Notes on a minibinder for Holliday junction resolvase

The starting design is a 90-residue minibinder modelled against a Holliday junction resolvase. All structures and binding outcomes here are computed predictions, untested by experiment.

Target: MANPNKRKGTSWETDVRNYLRGKGCDVEALRQLGSLDEGDMVVRSVDGVRFVIEAKNTKRLEIPRYLNEATTECALYASNRGLENSDVFPIAVVKARGKGVEEGWVVFRLEDFAELLNRK

Starting binder: MEIVEISKNMALIIEDGEPYLVVRLKDFIALIDLIRKNSFDELIEIAKKQGESSEVLESFSRFLKIAKEAIKKGNIEDLIKKLAAKAEEQ

This is the structural model for those sequences.
């Protein structure tokens, strides 16, 4: 029997992935669990930058925890593929209650966003 | 949790002493294209295709200009202060 909270998270992941793919993004679903999780999906930019996404649909907004998880998963993703940390960025995509997928919140640690801006 | 609204589509959240940037998912793609191309004019054209107003795009462009300058100097606290001041100006 499916866990209702797990179903919500799975549906949100699918909504985010489909939205980004519908906009033409190169999106890959990631399917590891536990301490070996590399995140929920990765978005690849044409210039070699990748965004490792942690998709969140929870009752309480816990931004620091989401980004700590995303950072750990992003580091593992990069390590497993021999990628430079400067080419892979963790983000969280958080569902906005009562809003469509396009109104979801993309959350960066400001330090990570700063590194992205300084990347040319 | 402290929230600093930069525009109706963008906010800075400060939690546990750490700042986080928040944008809507629909604006994420345009933001990435702007950063990759380093071109505000192309951002405006992309967002027009997505139905965003030029006011939103101008807010993004101003934020990115301020952020690039402050980050180049390595002064995150000054960035937060400037963004809070700009939000009050609008």
């Amino acid at each position: 029997m499916a866990n209702p909270n797990k179903r919500k998270g799975t549906s949100w992941e699918t909504d985010v992935r489909n939205y980004l793919r519908g906009k033409g993004c190169d999106v890959e679903a990631l399917r590891q669990l536990g301490s070996l999780d590399e995140g929920d999906m990765v978005v690849r930019s044409v210039d070699g930058v990748r965004f490792v996404i942690e998709a969140k649909n929870t009752k309480r907004l816990e931004i620091p925890r989401y980004l700590n998880e995303a950072t750990t998963e992003c580091a593992l993703y990069a390590s497993n593929r021999g990628l430079e940390n400067s080419d892979v960025f963790p983000i969280a995509v958080v569902k906005a209650r009562g809003k469509g997928v396009e109104e979801g919140w993309v959350v960066f640690r400001l330090e990570d966003f700063a590194e992205l801006l300084n990347r040319k | 949790m402290e929230i600093v609204e930069i525009s109706k589509n963008m906010a800075l959240i400060i939690e546990d002493g750490e700042p986080y940037l928040v944008v809507r998912l629909k604006d994420f793609i345009a933001l990435i294209d702007l950063i990759r191309k380093n071109s505000f004019d192309e951002l405006i054209e992309i967002a027009k295709k997505q139905g965003e107003s030029s006011e939103v795009l101008e807010s993004f462009s101003r934020f990115l200009k301020i952020a690039k300058e402050a980050i180049k100097k390595g002064n995150i606290e000054d960035l937060i202060k400037k963004l809070a001041a700009k939000a009050e100006e609008q």

The binder's third strand pairs with the target backbone from V106 to L110. Its first helix lays L25, F28, I29, I32 and I35 against a largely hydrophobic target surface. Each design modifies the best so far, and changes carry forward only where stated.

Design 1 changes L to E at position 31 and R to N at 36, first-helix residues touching target F113 and D47 respectively. The model suggests this greatly diminishes binding. The binder docks differently, with its E31 salt-bridging target R31 and its N36 grazing target R21. A charge probably suits the original hydrophobic site poorly.

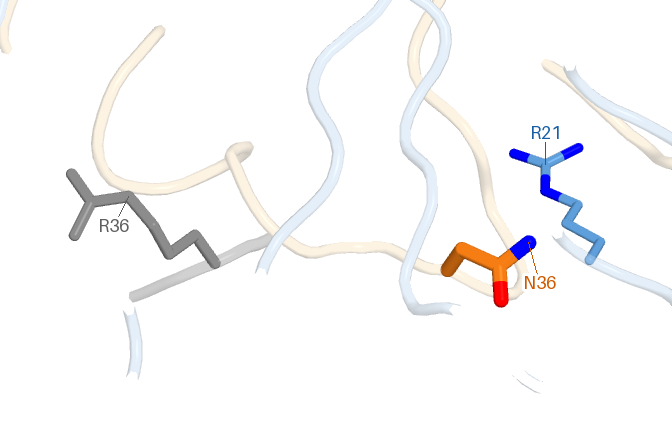
R to N at 36 near target R21, with the old binder overlaid on the new pose (old side chain gray, new orange, target blue). The close-ups each come from a single predicted structure, whose polar contacts are dashed; only those that persist from model to model count as bonds in the text.

Design 2 changes I to P at position 29, against target L20 and C25, and K to E at 81, off the interface. It probably binds about as well as the start. Proline keeps those contacts and adds target K23, perhaps tolerated because it sits early in the helix.

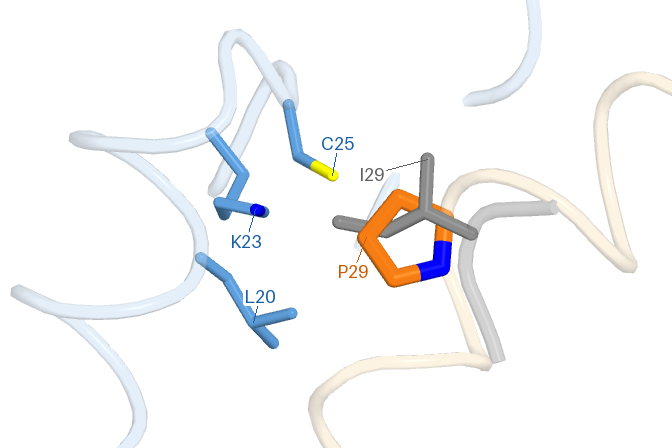
I to P at 29, with target L20, K23 and C25.

Design 3 changes L to W at position 25, nestled among target Y19, L20, V93, V101 and V106, and I to V at 76, which grazes target L110. It is predicted to underperform the start. Tryptophan reaches target V16 but loses V101, suggesting an awkward fit for the larger ring.

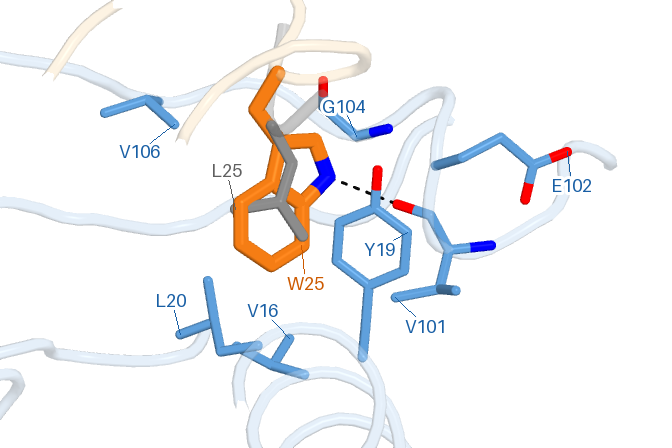
L to W at 25, with target V16, Y19, L20 and V106.

Design 4 changes D to L at loop position 16, skimming target P64, and I to Y at 32, against target F51. The modelled interface binds about the same. Leucine settles on target P64, while tyrosine adds target S45, V49, L116 and a hydrogen bond to D47. These extra contacts bring no evident benefit.

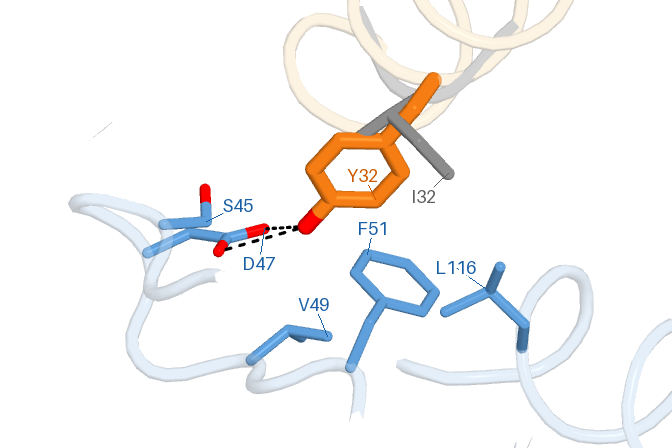
I to Y at 32, with target S45, D47, V49, F51 and L116.

Design 5 changes P to L at position 19, backbone-bonded to target L110, and I to V at 76, at that leucine's edge. According to the model, binding is likely little affected. The backbone bond survives, apparently without needing proline, and valine just brushes target E111.

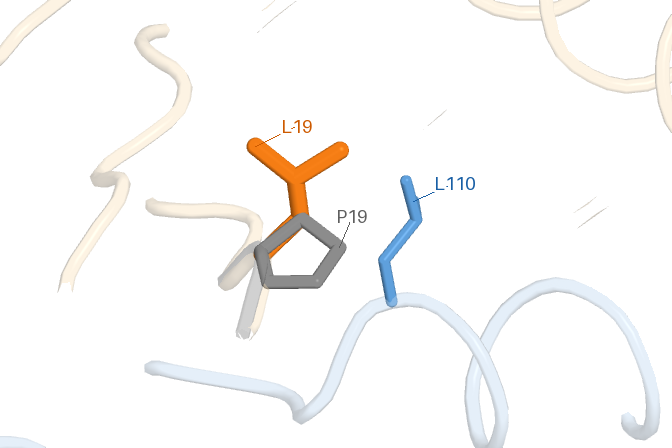
P to L at 19, with target L110.

Design 6 changes Y to D at position 20, covering target I63, P64, L67, V107 and R109, and I to Y at 29, against target L20 and C25. It is probably a far weaker binder than the start, and no reliable placement emerges. Aspartate may leave a hydrophobic patch uncovered, and tyrosine may crowd its new site.

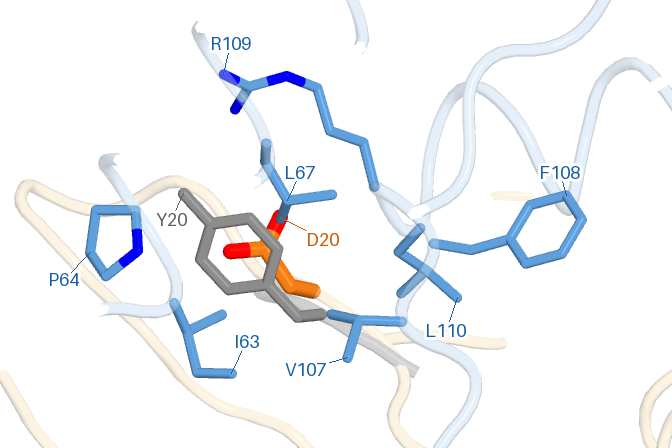
Y to D at 20, with target I63, P64, L67, V107 and R109.

Design 7 changes K to L at both position 26, which salt-bridges target E103, and position 68, which has no steady contact. It roughly matches the start in predicted binding. Binder L26 loses the bridge but keeps its backbone bond to target E102, while binder L68 meets target A114 and L117. Loss and gain may cancel.

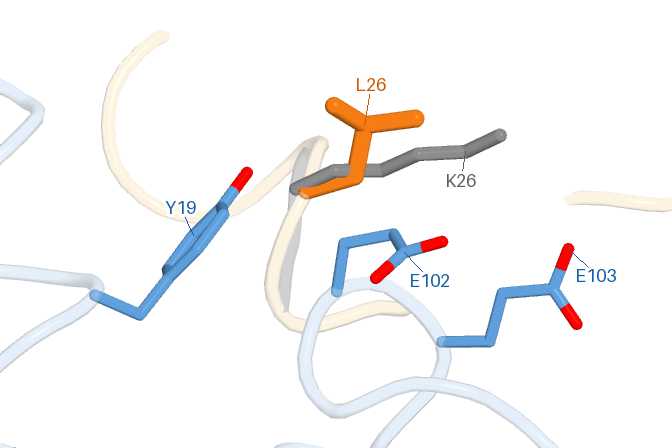
K to L at 26, with target Y19, E102 and E103.

Design 8 changes L to R at position 25, in the pocket beside target Y19, and F to N at 28, against target F51, I91, V106 and F108. The interface is predicted to bind far worse, with no dependable pose. Burying charged or polar groups among these hydrophobic residues is probably costly.

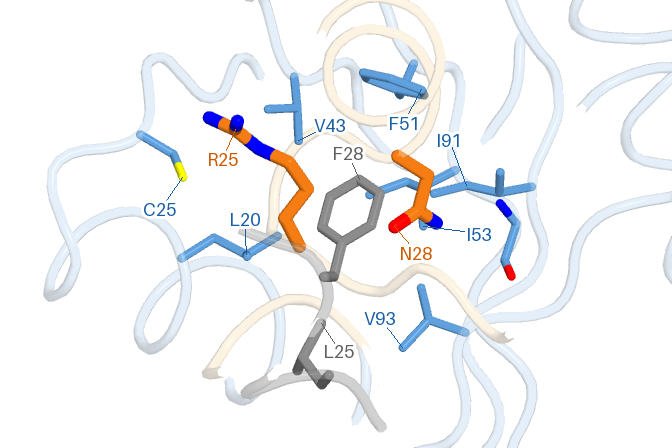
L to R at 25 and F to N at 28, overlaid on the earlier pose, with target L20, F51, I91 and V93.

Design 9 changes L to V at position 31, against target F113, and K to Y at 68, which lacks a steady partner. The model indicates essentially no effect on binding. Valine still reaches target F113, so a smaller hydrophobic residue seems sufficient. Tyrosine finds no lasting contact.

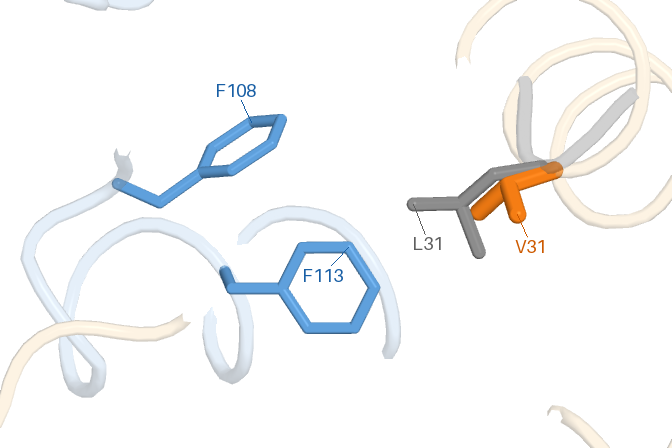
L to V at 31, with target F108 and F113.

Design 10 changes E to Q at position 15, against target P64, and V to A at 22, against target W105 and V107. It is probably a much stronger binder than the start, and both changes carry forward. Glutamine hydrogen-bonds to the backbone of target L61 and I63, while alanine retains only target W105. An amide can donate hydrogen bonds where glutamate cannot, which may help, though neither change is tested alone.

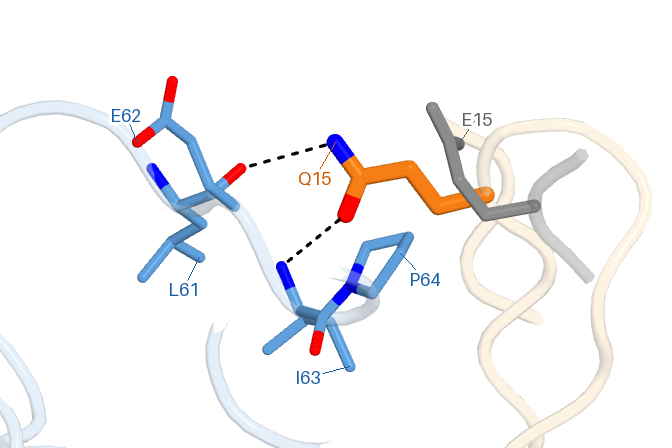
E to Q at 15, with target L61, E62, I63 and P64.

Design 11 changes Q to W at position 15, bonded to that backbone, and L to Q at 25, in the hydrophobic pocket. Its predicted binding falls far below design 10. Tryptophan rests against target L61, I63 and P64 without the hydrogen bonds. Glutamine bonds to the backbone of target V101 but loses packing against V93 and V101. Either trade could hurt.

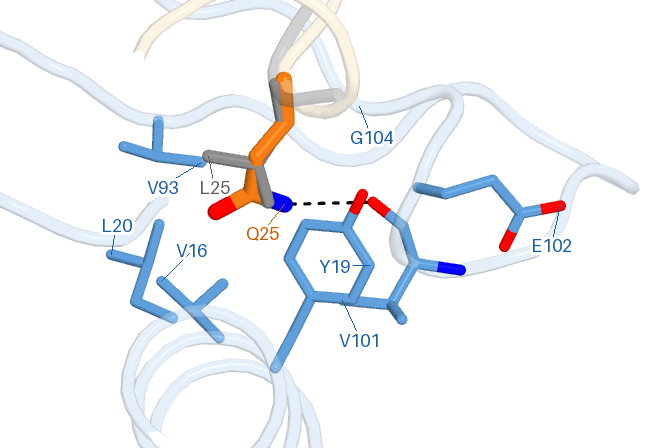
L to Q at 25, with target Y19, L20, V93 and V101.

Design 12 changes A to L at position 11, grazing target W105, and K to T at 26, bridged to target E103. The computed interface binds far worse than that of design 10. Leucine meets target W105 and threonine hydrogen-bonds to target Y19, but binder positions 24 and 26 both lose their salt bridges to target E103, a plausible cause.

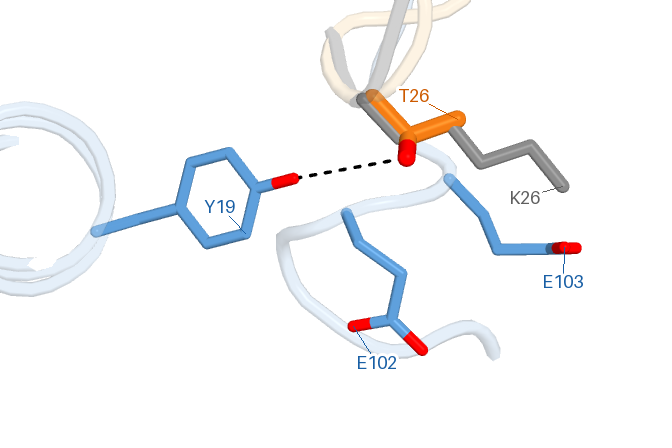
K to T at 26, with target Y19, E102 and E103.

Design 13 changes L to A at strand position 21, against target F113, and L to R at 25, in the pocket. The model points to greatly diminished binding relative to design 10 and cannot place the binder reliably. A buried charge and lost strand packing could both contribute.

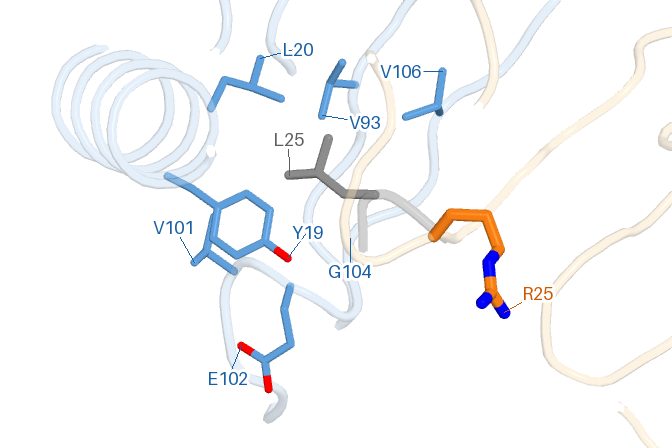
L to R at 25, overlaid on the earlier pose, with target Y19, L20, V93 and V106.

Design 14 changes A to K at position 11, skimming target W105, and R to D at 36, which salt-bridges target D47 but lies near positively charged target R119. It is probably a stronger binder than design 10, and both changes carry forward. Lysine lies against target W105. Aspartate hydrogen-bonds to target S45 and the backbone of V46 and D47, and its own backbone bonds to target K120. These gains, with less repulsion from target R119, may outweigh having a negative charge near target D47.

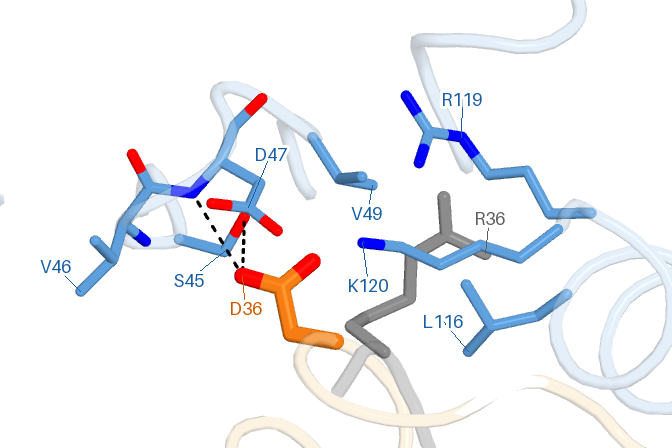
R to D at 36, with target S45, V46, D47, R119 and K120.

Design 15 changes A to I at position 22, against target W105, and L to D at 79, against target L110. It is expected to bind far less well than design 14, the best design so far. Isoleucine adds target V107, but aspartate makes no steady contact and binder Q15 loses its hydrogen bonds. Both strand crowding and lost hydrophobic packing are possible causes.

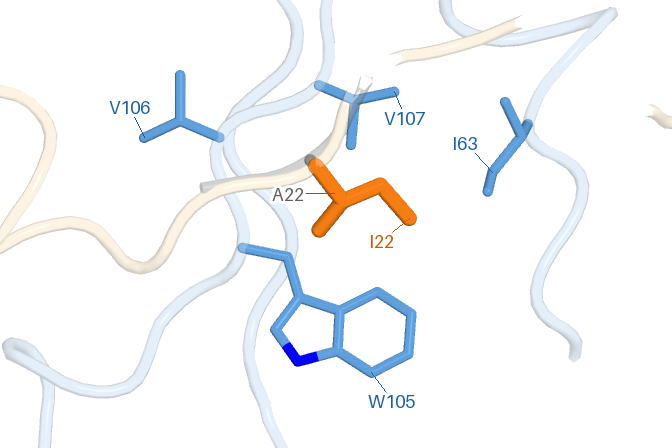
A to I at 22, with target I63, W105, V106 and V107.

Design 16 changes K to F at position 26, bridged to target E103, and I to V at 76, now against target E111. The modelled interface binds far worse than that of design 14. Valine loses its contact, and neither binder position 24 nor 26 still bridges to target E103. Design 7 kept the bridge from binder R24, which may explain why it tolerated losing the lysine.

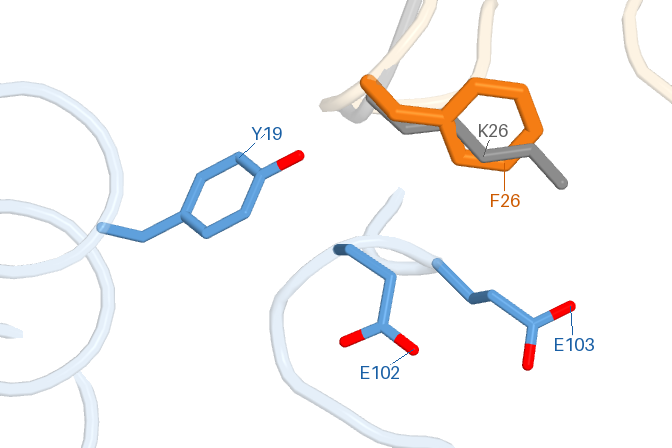
K to F at 26, with target Y19, E102 and E103.

Design 17 changes L to F at position 25, in the pocket, and I to L at 35, against target F113, L116 and L117. By the model's account, binding likely drops far below design 14, and the pose is uncertain. Both replacements are hydrophobic, so shape may be the problem, but there are no reliable contacts to show it.

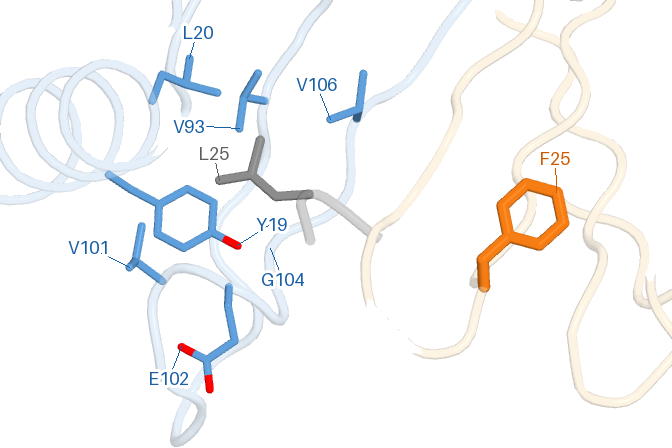
L to F at 25, overlaid on the earlier pose, with target Y19, L20, V93 and V106.

Design 14 is the best overall, with a confidently modelled interface and far better predicted binding than the start. It carries A to K at 11, E to Q at 15, V to A at 22 and R to D at 36.

Final binder: MEIVEISKNMKLIIQDGEPYLAVRLKDFIALIDLIDKNSFDELIEIAKKQGESSEVLESFSRFLKIAKEAIKKGNIEDLIKKLAAKAEEQ

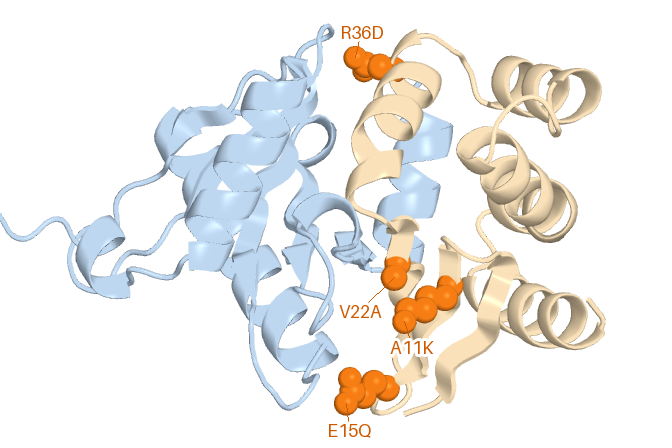
The final complex, with the target pale blue, the binder pale orange and side chains differing from the start as orange spheres.

The predictions favor a binder that pairs its strand with target V106 to L110 and covers the neighboring hydrophobic surface with its own Y20, L21, L25, F28, I35 and L79. Leucine appears best suited to position 25, since every design replacing it, whether with an aromatic, polar or charged residue, fares worse. Binder positions 19, 29, 31 and 32 accept some substitutions without gain.

Around that core, the predictions favor binder Q15 bonding to target backbone, together with a small residue at 22, and binder D36 bonding around target S45 to D47, together with K at 11. They also favor keeping positive charge at binder positions 24 and 26, facing target E103. They disfavor charges on hydrophobic patches, rings at position 25 and leaving target E103 without a salt bridge. Because all changes come in pairs, these preferences for individual positions remain inferences.